The starting design was a 64-residue helical minibinder, and it had no reliably predicted way of sitting on its target, the UPF0102 protein GA0061081_1179. Every structure and every effect on binding described here was computed, not measured.

Target sequence: MVKLNLIQKANKKQIGEYYENIACQYLLKHGLILLAHNIQFRIGELDLIMLDNKCLVFIEVRYRKNANFGDAEMTVTLNKQNKIKHAAQLWMIEQNLNIENTEFRFDIFAITGKSQKWIINAF

Starting binder: MSLEKLYKKLKKKVESPDVTMQILIQALLELFREFGANDNTPEGFKKFREYAQEFRKIYLKSQQ

This is the structural model for those sequences.
Amino acid sequence: MVKLNLIQKANKKQIGEYYENIACQYLLKHGLILLAHNIQFRIGELDLIMLDNKCLVFIEVRYRKNANFGDAEMTVTLNKQNKIKHAAQLWMIEQNLNIENTEFRFDIFAITGKSQKWIINAF
Amino acid sequence: MSLEKLYKKLKKKVESPDVTMQILIQALLELFREFGANDNTPEGFKKFREYAQEFRKIYLKSQQ
Repeated sequence: MVKLNLIQKANKKQIGEYYENIACQYLLKHGLILLAHNIQFRIGELDLIMLDNKCLVFIEVRYRKNANFGDAEMTVTLNKQNKIKHAAQLWMIEQNLNIENTEFRFDIFAITGKSQKWIINAF
Repeated sequence: MSLEKLYKKLKKKVESPDVTMQILIQALLELFREFGANDNTPEGFKKFREYAQEFRKIYLKSQQ
């Protein structure tokens, strides 16, 4: 008997993309515009880059199986936050954006099992 | 190039039956870059938003 797709084993990359897509669809429904995703630099990575009105939003997507693995909004370490901030600066320079004139912020989209929490200005 | 001219050029790619999310995202980013570089005014932003919304509508319709 073929098992349902929801329980099919997927590689790590496919699992991450699944949760990023959940976050992306939620934020699109709330009026944000997707500008980029899965941007990688040697010094850090950016999950989702979206636009909320004129504000550029860098969203870190976090997933955990259930609450027993800790609080999802507490899983982004200061070291990871700094890497995200550095990557965001590099990305904005790459797009020829004037950082001093660009409104931006960092959000966390936390998924715990089937619960979803959008944390605005998380760091 | 003007934001409107770029929009019309990119619309052809977004309307392709082979459109992917990657193609949509690239088109939106190109529009955003053009807006920022050459049309960074309230009027330019309004046009950018309208064009971005249209691209999203076209893409979502293609996925039905």

Each mutant was made from the best design so far, called the parent, and compared with it.

With R33L+F45Y+A52F, the predicted hold of the binder on the target was essentially unchanged. The mutations removed a charge from helix 2 and enlarged two side chains on helix 3. Neither design settled into a dependable pose, so contacts offered no explanation. The starting design remained the parent.

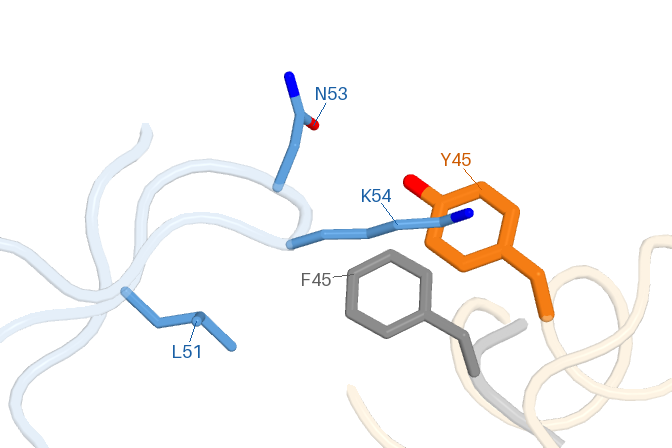
F45Y beside target L51, N53 and K54, with the old side chain in gray, the new one in orange and target residues in blue. Only one of the repeated predictions is pictured each time, with dashes for its possible hydrogen bonds; a bond that most other predictions lack is treated as absent in the text.

Once I25M+L28N was introduced into helix 2, the design became a far tighter binder in the prediction. It now had a defined pose. Binder M25 lay along target strand residues L34, L35, A36 and H37, while binder N28 rested against target I33 and hydrogen-bonded to the backbone of target L34. An amide can pair with exposed backbone as leucine cannot, which plausibly helped position the helix, although the two mutations were not tested apart. This mutant became the parent.

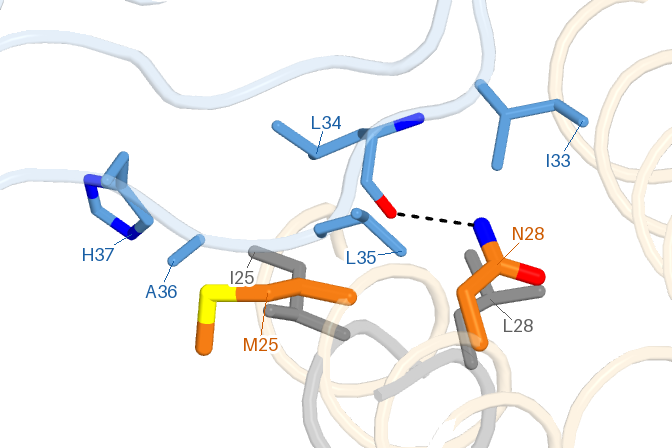
I25M+L28N with target I33, L34, L35, A36 and H37.

The change M21I+F45L+L60I made the computed hold far looser. On helix 2, binder M21 had reached target N21, C24 and L34, and on helix 3, binder L60 had met target L28 and K29. Neither isoleucine kept a lasting contact. Binder L45 retained target K54 but lost target L51. Packing thinned in three places, probably because the replacements had less reach, and the parent was kept.

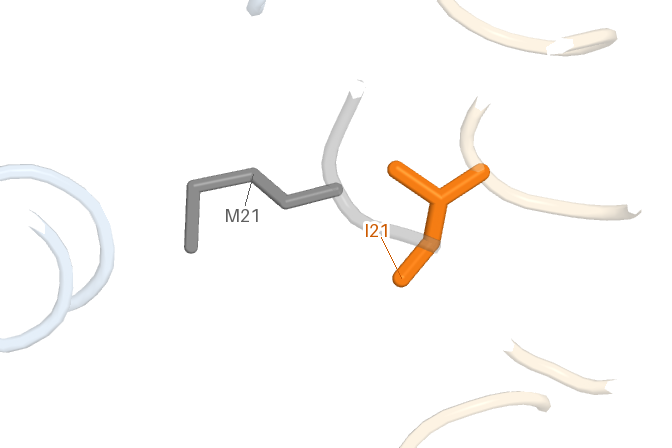
M21I, with the parent laid onto the mutant's pose and no target residue near enough to be drawn.

With L29F+A52F, the modelled hold loosened greatly. In the parent, L29 had only grazed target L35, W91 and Q95, while A52 sat against target I33. The mutant could no longer be placed with confidence. A ring may have been too bulky where a methyl group had fitted, though either phenylalanine could have been responsible.

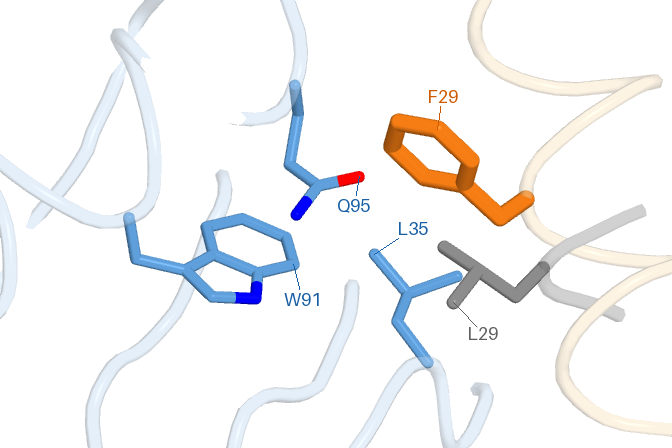
L29F with target L35, W91 and Q95.

Once F32W+F45Y+Y59N was introduced, the design was predicted to bind far more weakly. Binder W32 kept the phenylalanine's partners, target L35 and L97, and added target L51, L56 and W91. Binder Y45 gave up target L51 but bonded to the backbone of target N53. On helix 3, Y59 had hydrogen-bonded to target Q25 and leaned on target L28, whereas N59 hardly reached either. Binder M21 and L24 also lost packing, so gains around position 32 apparently did not offset losses along the target helix.

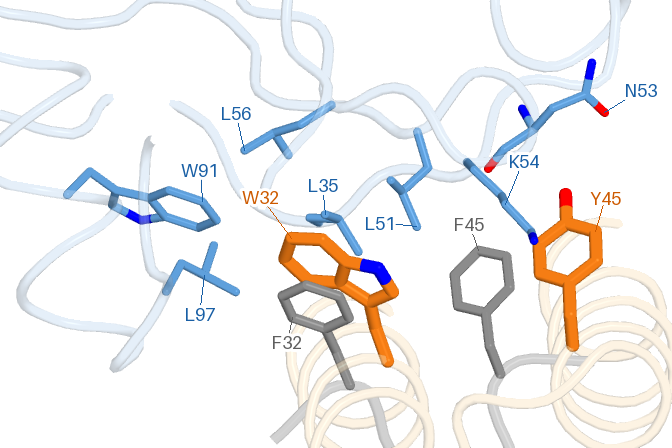
F32W+F45Y among target L35, L51, N53, K54, L56, W91 and L97.

The change F32D+Q53E left the predicted hold far looser. Binder F32 had lain against two target leucines, and Q53 on helix 3 had touched target I33 and bonded to the backbone of target G31. No trustworthy pose remained. Burying a carboxylate among leucines is costly, and glutamate cannot donate a hydrogen bond as glutamine does, so either mutation might have contributed.

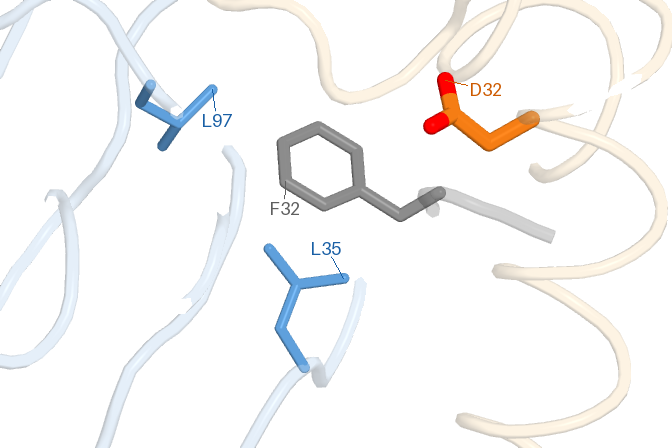
F32D near target L35 and L97, with the mutant laid onto the parent's pose.

With Q53K+R56Q, the computed hold stayed about the same. Binder K53 still met target I33 but lost the bond to target G31. One turn along helix 3, R56 had bonded to the backbone of target L28, while Q56 bonded to that of target L32 and L34 and lay against target L28 and I33. New backbone bonds seemingly made up for the old ones, and the mutations were not carried forward.

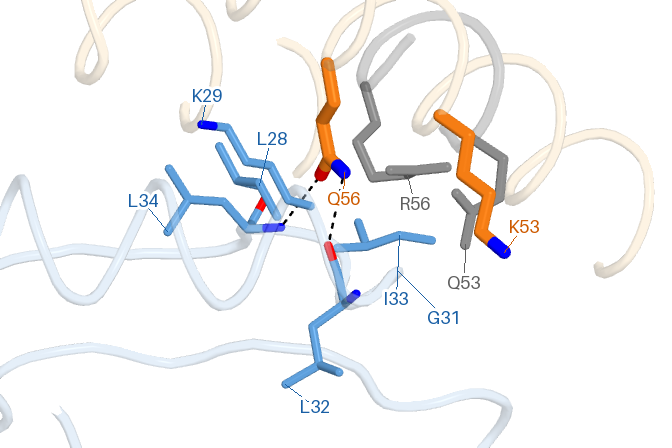
Q53K+R56Q with target L28, K29, G31, L32, I33 and L34.

Once L29E+R33M was introduced, the design was neither a tighter nor a weaker binder in the prediction. Binder E29 brushed only target L35, where leucine's contacts had already been faint, and binder M33 lost the arginine's hydrogen bond to target Q95. This suggested that neither position bore much of the load. The parent stayed in place.

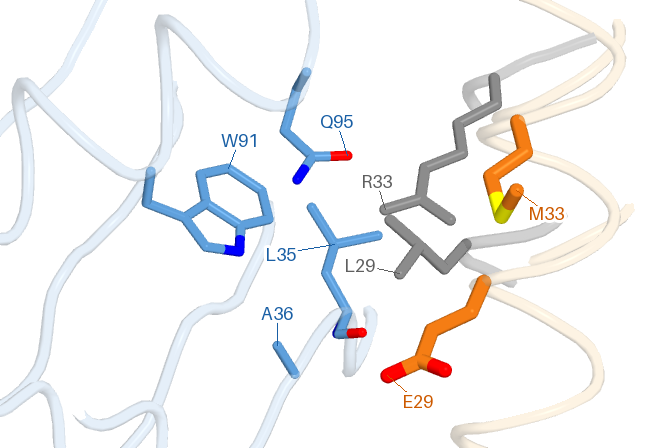
L29E+R33M with target L35, A36, W91 and Q95.

The change F32M+R56K made the modelled hold much looser. Binder M32 kept target L35 but let go of target L97. Binder K56 preserved the backbone bond to target L28 but no longer touched target G31, and binder Y59 lost its bond to target Q25. Both mutations conserved the general character of the side chain, so shape probably mattered at one or both sites.

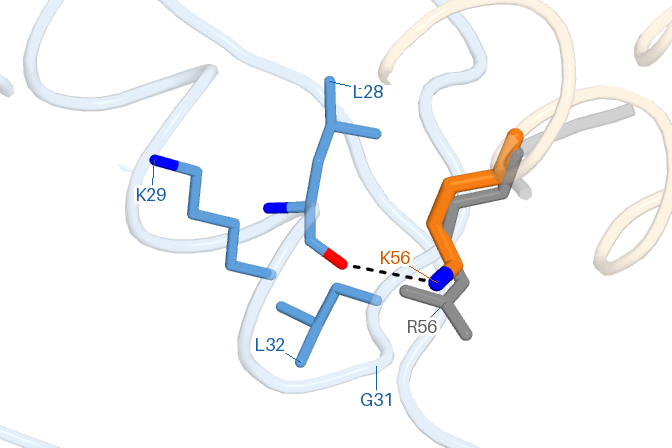
R56K with target L28, K29, G31 and L32.

With R56E+Y59E, the predicted hold loosened sharply. Binder E56 lost the backbone bond and merely skimmed target L28, I33 and L34, while E59 kept neither of the tyrosine's contacts. The binder shifted, and its M21, L24 and F45 each lost some packing. Two carboxylates were probably a poor match for a patch offering hydrophobic side chains and backbone carbonyls.

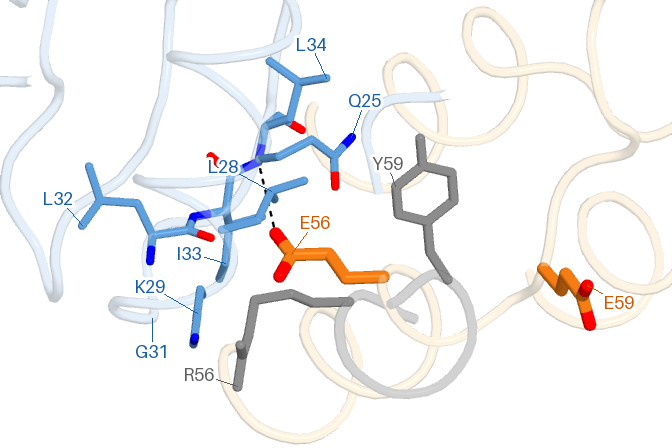
R56E+Y59E with target Q25, L28, K29 and G31 through L34.

Once L24Y+Q53S was introduced, the design was expected to bind about as well as the parent. On helix 2, Y24 kept the leucine's contact with target L28 and added target L34. The short binder S53 lost both target G31 and I33. Either gain and loss cancelled or neither mattered much, and the parent was retained.

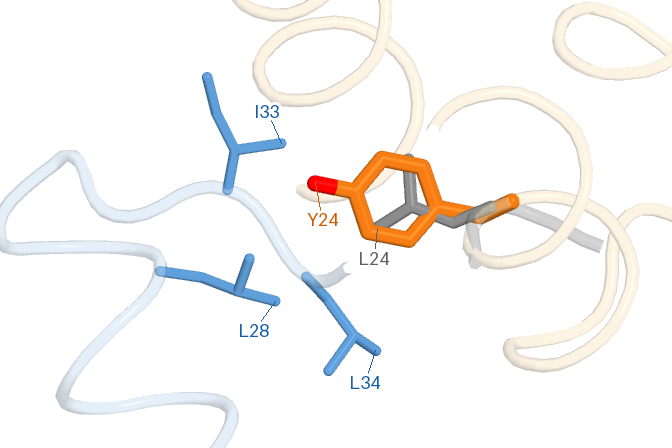
L24Y with target L28, I33 and L34.

The change M21V+L29V+F45W gave a looser computed hold. Binder V21 lost all of the methionine's packing, and W45 kept target K54 but not target L51. The pose moved, and binder V29 sat more firmly on target L35, W91 and Q95 than leucine had. As with isoleucine, a beta-branched residue at binder position 21 seemed unable to stand in for the long, flexible methionine.

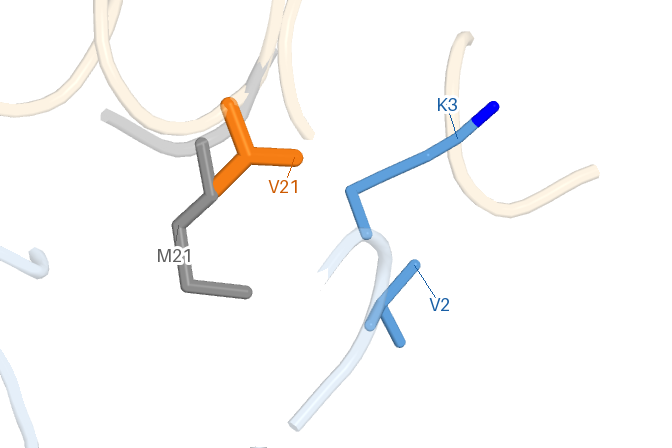
M21V with target V2 and K3, the parent being laid onto the mutant's pose.

With N28W+R56L, the modelled hold became far looser. Both original binder residues had hydrogen-bonded to the target backbone, N28 at target L34 and R56 at target L28, and the mutant had no well-defined placement. Leucine's side chain cannot form such a bond and tryptophan is much bulkier than asparagine, so the binder may have lost two anchors together.

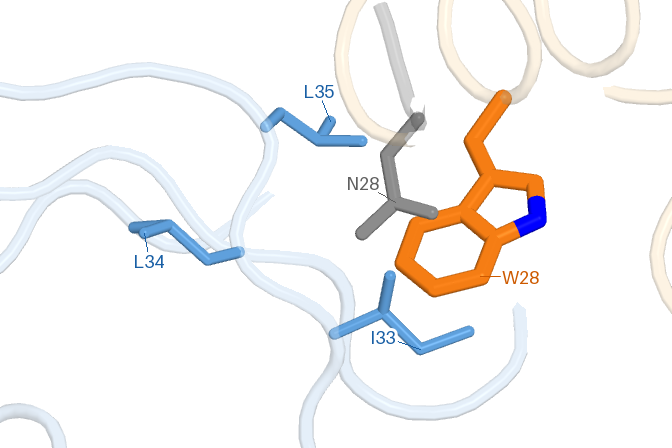
N28W with target I33, L34 and L35.

Once R33D+L60S was introduced, the design became a far weaker binder by prediction. Binder D33 scarcely reached target Q95, S60 lost the leucine's packing against target L28 and K29, and binder Y59 lost its bond to target Q25. Losing the bond to target Q95 had been tolerated in L29E+R33M, which pointed toward L60S, although the new negative charge could also have hurt.

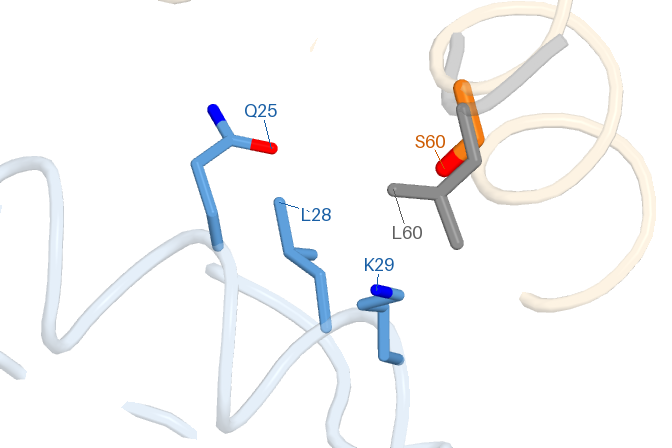
L60S with target Q25, L28 and K29.

The change N28Y+L60F loosened the predicted hold by a wide margin. Binder Y28 still touched target I33 but made no bond to the backbone of target L34, and F60 found no stable partner. The binder shifted, separating its M21 from target C24 and its F32 from target L35. Larger rings evidently did not reproduce the fit of the smaller residues.

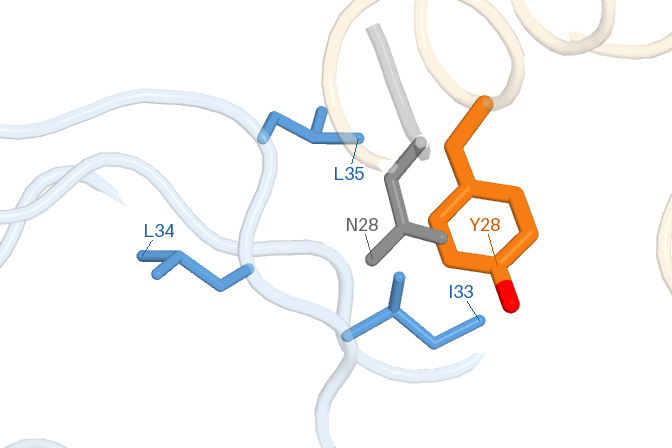
N28Y with target I33, L34 and L35.

With L24Y+L29V+F32Q, the computed hold slackened greatly. Binder Y24 stayed on target L28 and V29 only brushed target L35. Binder Q32 lost target L97 and kept just a glancing contact with target L35. Since L24Y and a different mutation at position 29 had appeared in neutral mutants, the likeliest cause was a polar amide replacing the ring among the target's leucines.

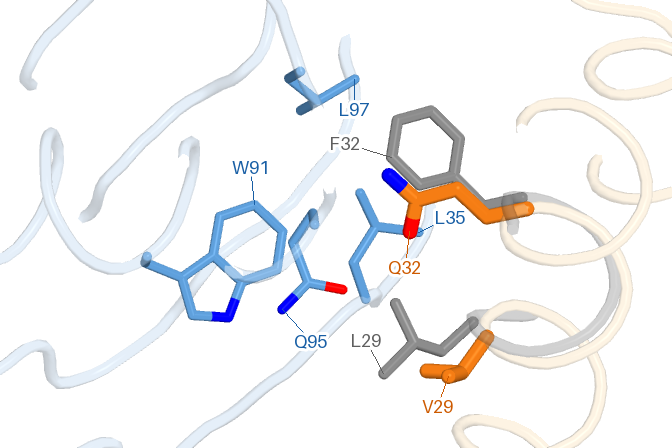
L29V+F32Q with target L35, W91, Q95 and L97.

Once M25I+N28I+R49H was introduced, the design was modelled as a much weaker binder. It took a different pose, in which binder I25 lightly touched target L35, L51, L56 and W91 instead of lying along the strand. Binder I28 kept target I33 without the backbone bond, and H49 on helix 3 met target I33 where arginine had bonded to target N53. Positions 25 and 28 again resembled those of the starting design, which may explain the loss of the parent's pose.

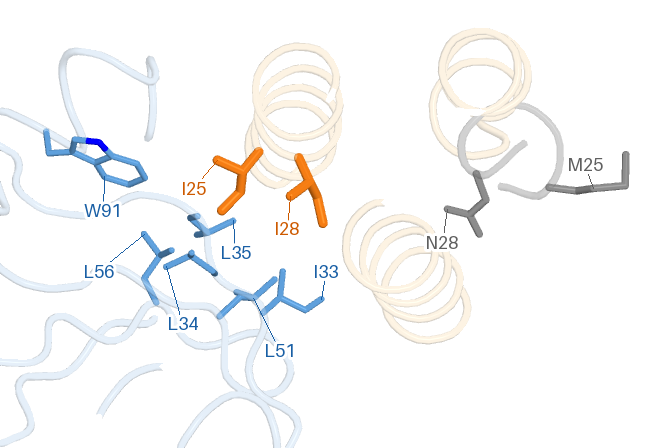
M25I+N28I with target I33, L34, L35, L51, L56 and W91, the parent being laid onto the mutant's pose.

The change M25A+G36I+R56N made the predicted hold tighter. Binder A25 kept only target L34, but binder M21 and Q22 now reached target H37, and binder L24 reached target L34, perhaps because alanine left them room. On helix 2, I36 packed against target L97, where glycine had made no lasting contact. Binder N56 stayed against target L28 and bonded to the backbone of target L32. No single mutation could be given the credit, and all three were carried forward.

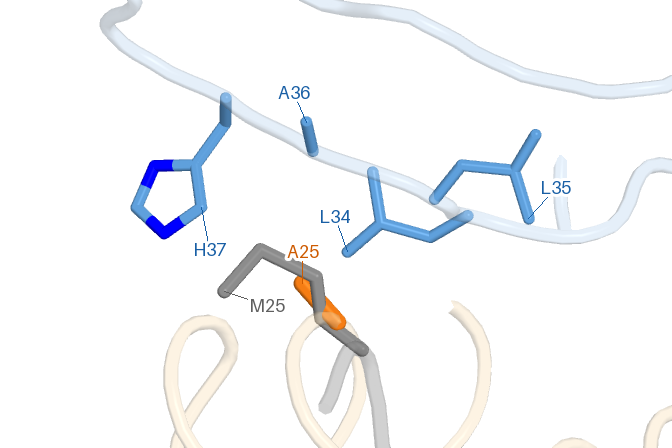
M25A with target L34, L35, A36 and H37.

That mutant was the best design overall. It differed from the start by I25A+L28N+G36I+R56N and was predicted to bind far more tightly.

Final binder: MSLEKLYKKLKKKVESPDVTMQILAQANLELFREFIANDNTPEGFKKFREYAQEFNKIYLKSQQ

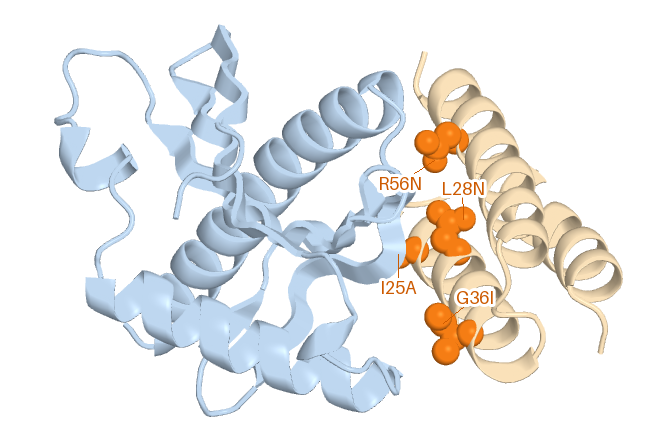
The final complex, with the target in pale blue, the binder in pale orange and the side chains that differ from the start as orange spheres.

Taken together, the predictions favored hydrogen bonds to the target backbone from L32 to L34, surrounded by hydrophobic packing. Because mutations always came in groups, each preference was an inference. Asparagine suited binder position 28, where every aliphatic or aromatic alternative belonged to a much poorer design. Position 56 accepted asparagine, glutamine or arginine, all able to donate a hydrogen bond, although the lysine mutant fared badly despite keeping one.

Around those bonds, the predictions favored binder M21 reaching target N21, C24, L34 and H37, binder F32 among target L35, L51 and L97, and binder Y59 and L60 against the target helix around L28. The best design also had a hydrophobic I36 beside target L97, F45 on the target loop at N53 and K54, and small alanines at positions 25 and 52 facing the target strand. Binder positions 24, 29, 33 and 53 tolerated some variation. The changes to avoid, by these predictions, were beta-branched residues at 21, replacements for N28, F32 or L60, polar substitutes for the ring at 59, and acidic side chains facing the target's leucines or backbone carbonyls.